# Shaping an antibody against a LuxR-type domain

The target is a cyanobacterial protein containing a LuxR-type helix-turn-helix domain, a fold generally associated with DNA binding. The site is mostly helical, with charged and greasy side chains close together.

Target sequence: MSTVGTPYLLVILEDRYQSTQNLAIAEVDKYRLTRREAEVWLLRRANYSRKDIAAELCISLDTVKKHLKNIHAKQEMTLYME

The binder is an antibody Fv, numbered sequentially along each chain.

Starting design: VH: QVQLQESGPGLVKPSETLSLTCTVSGGSISSGYSSWGWIRQPPGKGLEWIGSIYPSGATYYNPSLKSRVTISVDTSKNQFSLKMNSMTAADTAVYYCARLLTILGVIRGGDGPDDGEYWGQGTLVTVSS VL: QSALTQPPSVSGAPGQRVAISCTGSSANIGAGQAVHWYQQLPRTAPKLLIYGGNKRPSGVPDRFSGSQSGTSASLVITGLQPEDEADYFCQSRDPSSSAYVFGTGTKVTVL

Backbone model:
Amino acid sequence: MSTVGTPYLLVILEDRYQSTQNLAIAEVDKYRLTRREAEVWLLRRANYSRKDIAAELCISLDTVKKHLKNIHAKQEMTLYME
Amino acid sequence: QVQLQESGPGLVKPSETLSLTCTVSGGSISSGYSSWGWIRQPPGKGLEWIGSIYPSGATYYNPSLKSRVTISVDTSKNQFSLKMNSMTAADTAVYYCARLLTILGVIRGGDGPDDGEYWGQGTLVTVSS
Amino acid sequence: QSALTQPPSVSGAPGQRVAISCTGSSANIGAGQAVHWYQQLPRTAPKLLIYGGNKRPSGVPDRFSGSQSGTSASLVITGLQPEDEADYFCQSRDPSSSAYVFGTGTKVTVL
Repeated sequence: MSTVGTPYLLVILEDRYQSTQNLAIAEVDKYRLTRREAEVWLLRRANYSRKDIAAELCISLDTVKKHLKNIHAKQEMTLYME
Repeated sequence: QVQLQESGPGLVKPSETLSLTCTVSGGSISSGYSSWGWIRQPPGKGLEWIGSIYPSGATYYNPSLKSRVTISVDTSKNQFSLKMNSMTAADTAVYYCARLLTILGVIRGGDGPDDGEYWGQGTLVTVSS
Repeated sequence: QSALTQPPSVSGAPGQRVAISCTGSSANIGAGQAVHWYQQLPRTAPKLLIYGGNKRPSGVPDRFSGSQSGTSASLVITGLQPEDEADYFCQSRDPSSSAYVFGTGTKVTVL
């Protein structure tokens, strides 16, 4: 990049935040997560703590932990079958 | 469409407690993926988040203000409120209430009536003798 | 809590491109947290302009665009219009305290 604009060297910078979010959404489908599991997973991948997930979804901390355990089991099963 | 309106006194004496209420209309305080927040702006200066409350009752505060701030919700009145103790001249600002986006709101599109961000018009609070 | 850093002002002629930087840290933007942008016209409440780093709410022209990478974000206005003269704030989140953090603000002047 040597001038205003870049007519010959168009560098399309991948937005790392958008790429991470897109991967998390694809993981919901890949692992066949339920709606509640998907919500928990998307918040977890956005770096929410278990306590913050519980607050946002209005569920108990134990319920969050149960969903994360189920998500993990589904991830393991999916990798085995691939 | 969701609308928010701040109400409360425009003048507060030093050392006293500010009490503001935000009334939500055109939607339920419990609907969608929502965080209900208070933000202030001293005249001619930037925005400062004071704190937020989720419909669950969970509250989060700016660490610099946490010791003197309380935010509460009354779902039966479709309102949420701010109390701020020990007011000083430095607390003179326009106070806004808002429905702030959460990460799930962003993922769902961020602009629907249950997922969008909405701000009140603001109310000037002056701290003076 | 530290604010996100923005230049105090930028300016441009009608039709030009201006960019506003938003510099955070590993504690906020760098911790995978979304950046939102707000436009504040004089004596009005802030209005959400960009959310989730690069998404526009309905009614926001496509000449406004956002991006974020690493610990920073950028708002770009192309085809600058007189009505774009306003204050612009970025906002993100610190996940360790769940605190929302605003940028210091940038005044855009249309020459």

All structures and binding outcomes here are computed predictions, and none is measured in an assay.

## Round 1: heavy-chain R108Y

In CDR-H3, R108 sits near the target's like-charged R35. Does R108Y outperform the starting design?

No, it is predicted to underperform and is dropped. Its placement is too uncertain to read contacts from, but removing the apparent repulsion is not enough here.

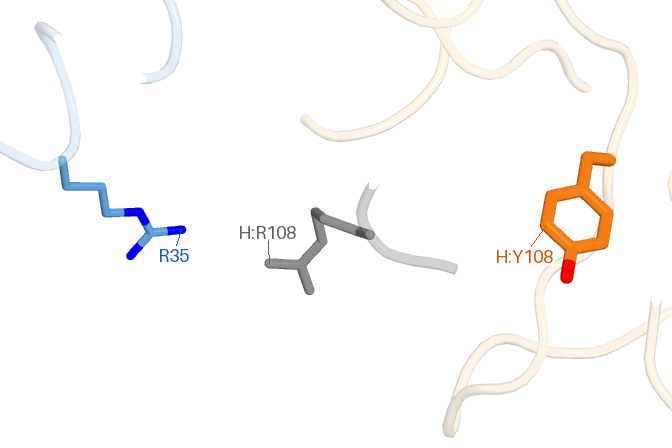
Heavy-chain R108Y overlaid on the earlier pose near target R35, with the old side chain gray, the new one orange and target residues blue. In every panel, a dashed line is a polar contact in that particular model; the description keeps to bonds found in a majority of the models.

## Round 2: heavy-chain A58S

A58, in CDR-H2, rests against target A55. What is the verdict on A58S?

Unfavorable: predicted binding is weaker, and alanine stays. No reliable pose emerges, though a hydroxyl may suit this small nonpolar contact poorly.

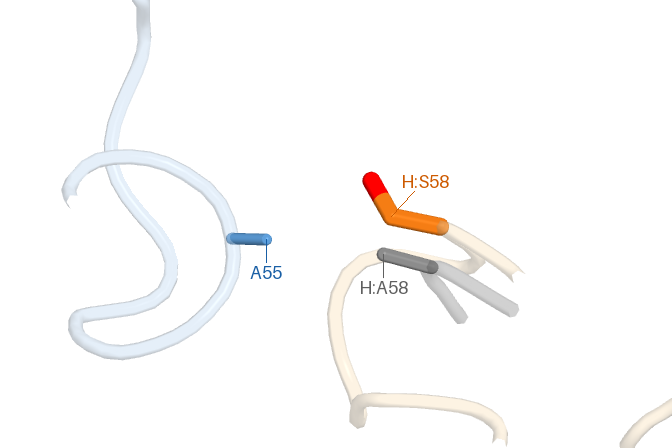
Heavy-chain A58S beside target A55.

## Round 3: heavy-chain I107L

I107, in CDR-H3, leans on target L42. What consequence does I107L have?

Essentially none: predicted binding is unchanged, so isoleucine remains. Leucine also meets L42, suggesting that either branching pattern fits.

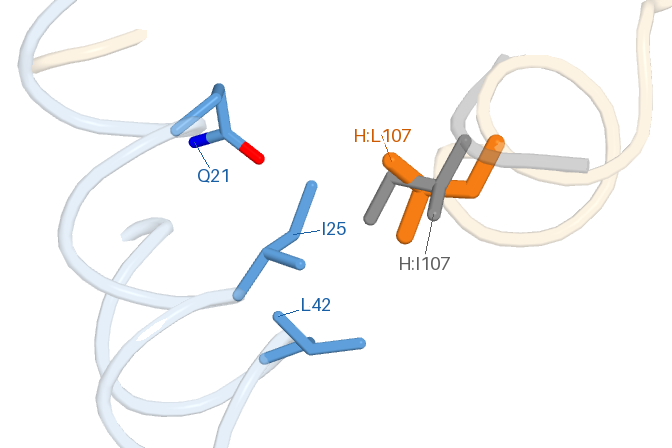
Heavy-chain I107L with target Q21, I25 and L42.

## Round 4: light-chain R93T

R93, in CDR-L3, lies against target Y48 and forms a salt bridge with D52. Would R93T improve the binder?

Probably not; the prediction looks worse, and arginine stays. The pose is uncertain, but short, neutral threonine presumably supplies neither the reach nor the charge.

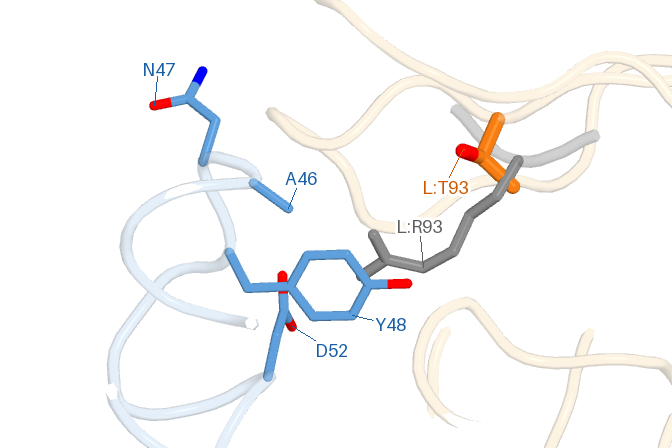
Light-chain R93T with target A46, N47, Y48 and D52.

## Round 5: heavy-chain Y54H/T102Y

Y54 in CDR-H2 and T102 in CDR-H3 both touch target E56, T102 with a hydrogen bond. How does Y54H/T102Y stack up against the best design so far?

It falls behind in predicted binding and is discarded. With no dependable pose, disturbed contacts around E56 are only a guess, and neither substitution can be singled out.

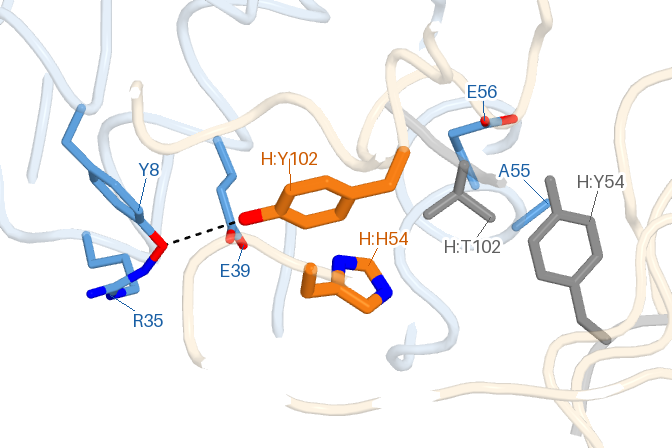
Heavy-chain Y54H/T102Y with target residues including E39, A55 and E56.

## Round 6: heavy-chain L104F/light-chain R93F

Heavy-chain L104, in CDR-H3, touches target E39 and L43, while light-chain R93 engages Y48 and D52. Does this variant outperform the best design so far?

No, it is predicted to underperform and is set aside. It cannot be placed reliably. Losing the salt bridge could account for the decline, leaving the effect of L104F unknown.

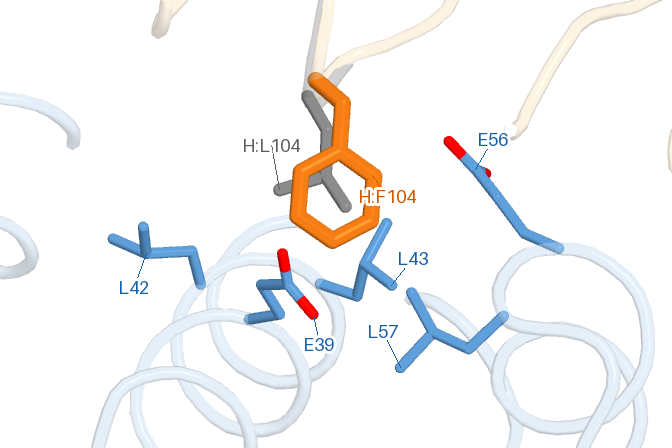
Heavy-chain L104F overlaid on the earlier pose near target E39, L42 and L43.

## Round 7: light-chain K55N

K55, in CDR-L2, hydrogen-bonds to target Q18. What is the verdict on K55N?

Unfavorable: computed binding weakens, so lysine stays. Asparagine may be too short to reach Q18, although the pose is too doubtful to tell.

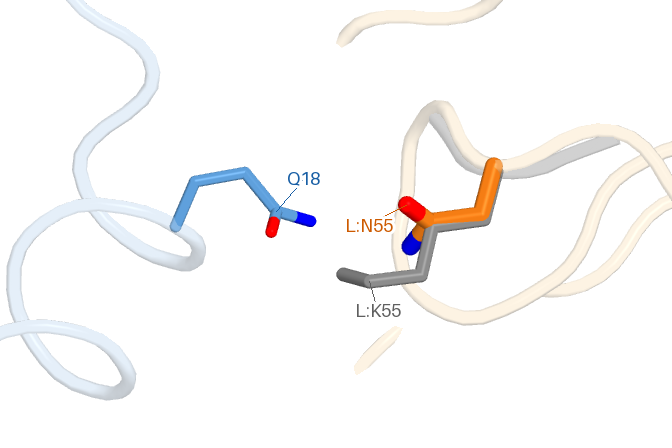
Light-chain K55N overlaid on the earlier pose beside target Q18.

## Round 8: heavy-chain L100R

L100, in CDR-H3, has no consistent contact with the target. What consequence does L100R have?

Predicted binding becomes much stronger, and this is now the best design so far. Arginine makes no consistent target contact either, but other contacts change. Heavy-chain Y54 gains a hydrogen bond to target E56, I103 reaches E56 and L104 meets L57, while T102 lets go of E56. The effect is probably indirect, perhaps through the shape of the loop.

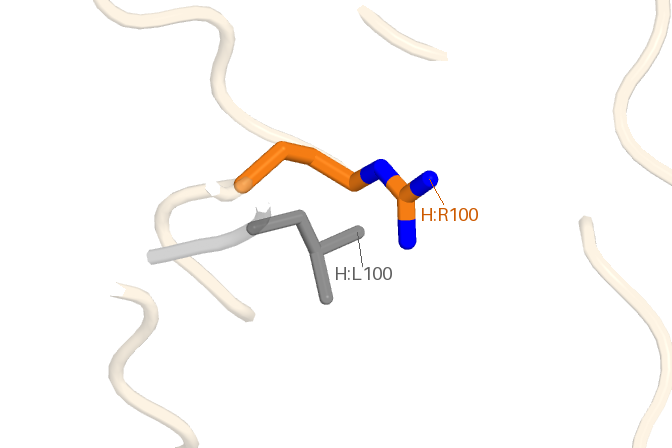
Heavy-chain L100R, with no target residue close enough to be drawn.

## Round 9: light-chain S98Y

S98, in CDR-L3, hydrogen-bonds to target D52. Would S98Y improve the binder?

Probably not; it looks far worse in the prediction, and serine stays. Tyrosine presses against D52 without the hydrogen bond, and heavy-chain Y60 loses its packing there. Heavy-chain I103 gains a backbone hydrogen bond to E56 and L104 shifts from L57 to L42 and L43, but the ring likely crowds a spot suited to a small donor.

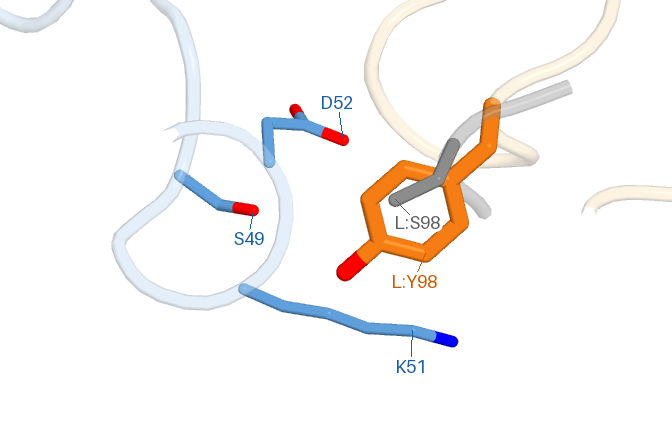
Light-chain S98Y with target S49, K51 and D52.

## Round 10: heavy-chain R108Y/light-chain G32N

Heavy-chain R108, still near target R35, now forms a salt bridge with E39. Light-chain G32, in CDR-L1, only grazes Y17 and A46. How does this pair of substitutions stack up against the best design so far?

It comes out ahead in predicted binding, and both are carried forward. Light-chain N32 settles against target T20, while heavy-chain Y108 merely brushes E39. Heavy-chain L104 loses L57, and light-chain N54 loses Q18. The added T20 contact may help, but credit cannot be assigned: R108Y was tested alone only before L100R.

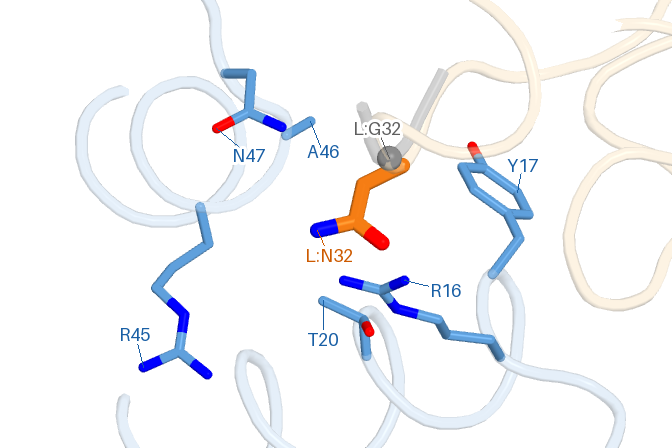
Light-chain G32N with target residues including Y17, T20, R45 and A46.

## Round 11: heavy-chain I103L/light-chain N32P

Heavy-chain I103, in CDR-H3, touches target L43, Y48 and E56, and light-chain N32 touches T20. Does this variant outperform the best design so far?

No, it is predicted to underperform badly and is dropped. Leucine keeps L43 and Y48 and hydrogen-bonds to E56 through its backbone, while proline touches T20, A46 and N47. Although other contacts form, hydrogen bonds from light-chain A31 to N47 and heavy-chain Y54 to E56 disappear. Proline may distort CDR-L1, but either substitution could be responsible.

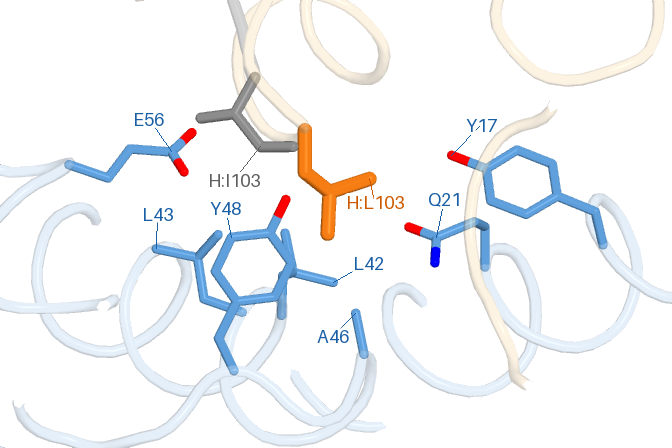
Heavy-chain I103L near target L43, Y48 and E56, with the old binder overlaid on the new pose.

## Round 12: light-chain A34V

A34, in CDR-L1, sits against target Y17. What is the verdict on A34V?

Unfavorable: modelled binding is weaker, so alanine stays. The pose moves, valine only skims Y17, and light-chain framework residue Q68 loses that ring too. There seems to be little room for a branched side chain.

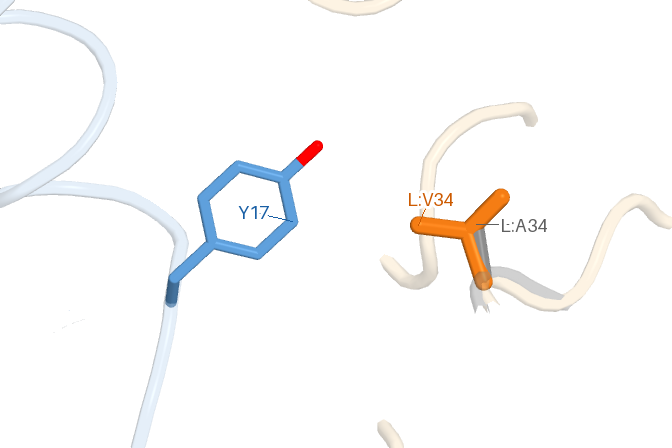
Light-chain A34V beside target Y17, with the old binder overlaid on the new pose.

## Round 13: heavy-chain I107F/light-chain R93Y

Heavy-chain I107 now touches target L42 and L43, and light-chain R93 still holds Y48 and D52. What consequence does replacing both have?

Predicted binding becomes much weaker, and neither substitution is kept. Phenylalanine retains L42 and trades L43 for I25. Tyrosine keeps Y48 but offers D52 only a neutral hydrogen bond. The missing charge fits the earlier declines at light-chain 93, though I107F may contribute.

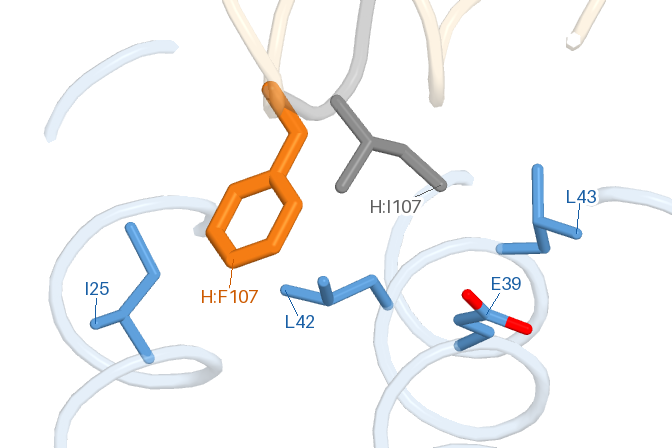
Heavy-chain I107F with target I25, E39, L42 and L43.

## Round 14: heavy-chain I107L/light-chain N32L

Heavy-chain I107 rests on target L42 and L43, and light-chain N32 on T20. Would two leucines improve the binder?

Probably not; predicted binding looks unchanged, so neither is adopted. Heavy-chain L107 meets L43 and A46, and light-chain L32 meets R16 and T20. Heavy-chain L104 regains L57, while light-chain G52 loses its backbone hydrogen bond to Q18. These exchanges may roughly cancel.

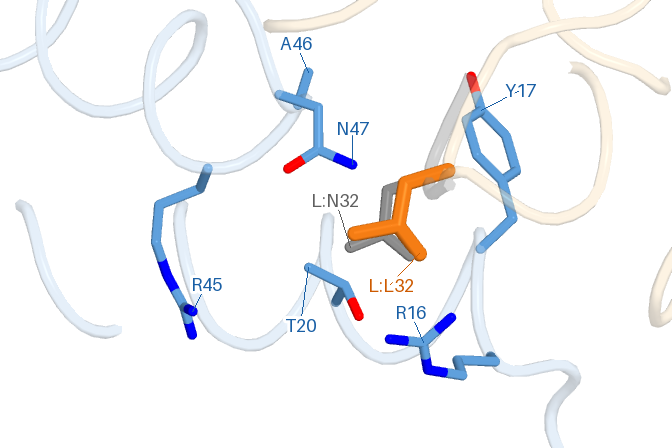
Light-chain N32L with target residues including R16, Y17 and T20.

## Round 15: heavy-chain T59A/I103Q

T59, in CDR-H2, makes no lasting target contact, while I103 touches target L43, Y48 and E56. How does T59A/I103Q stack up against the best design so far?

It is ahead in predicted binding, and both are kept. A59 remains out of contact. Q103 lies along L43, A46 and Y48, its backbone hydrogen-bonding to E56. Heavy-chain S56 and A58 regain target C58 and A55, and Y33 exchanges L57 for a hydrogen bond to E39, while I107 loses L43.

Glutamine may suit a partly greasy, partly polar surface, or A59 may resettle CDR-H2; the two are not tested separately. The backbone bond alone cannot explain the gain, since it also appears in rounds 9 and 11.

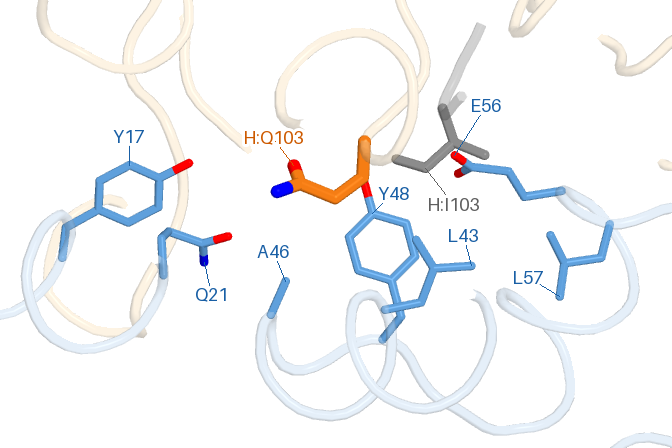
Heavy-chain I103Q with target residues including L43, A46, Y48 and E56.

## The final design

The best design overall carries heavy-chain T59A/L100R/I103Q/R108Y and light-chain G32N. It is predicted to bind far better than the start, with a confidently modelled interface.

Final sequence: VH: QVQLQESGPGLVKPSETLSLTCTVSGGSISSGYSSWGWIRQPPGKGLEWIGSIYPSGAAYYNPSLKSRVTISVDTSKNQFSLKMNSMTAADTAVYYCARRLTQLGVIYGGDGPDDGEYWGQGTLVTVSS VL: QSALTQPPSVSGAPGQRVAISCTGSSANIGANQAVHWYQQLPRTAPKLLIYGGNKRPSGVPDRFSGSQSGTSASLVITGLQPEDEADYFCQSRDPSSSAYVFGTGTKVTVL

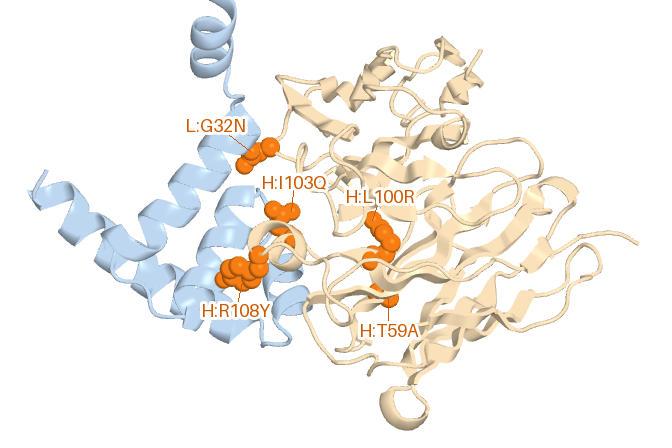
The final complex, with the target pale blue, the binder pale orange and side chains that differ from the start as orange spheres.

## What this target wants

The predictions favor a positive charge and compact hydrogen bonding at target D52, supplied by light-chain R93 and S98 alongside heavy-chain Y60. Target E56 is held by heavy-chain Y54 and T102 and the CDR-H3 backbone, and E39 by heavy-chain Y33.

Around target L42, L43 and Y48, they favor aliphatic contact from heavy-chain L104, isoleucine or leucine at 107, and the stem of Q103, with Y108 also reaching L42. Alanine suits the close approaches of heavy-chain 58 to target A55 and light-chain 34 to Y17. Light-chain N32 touches T20 and hydrogen-bonds to the R45 backbone, though leucine appears tolerated. Heavy-chain R100 helps without steady target contact.

The predictions argue against removing the charge at light-chain 93, enlarging light-chain S98 or A34, or adding a hydroxyl at heavy-chain 58. Light-chain K55N also fares poorly in the starting design, and proline at light-chain 32 is suspect, though never tested alone.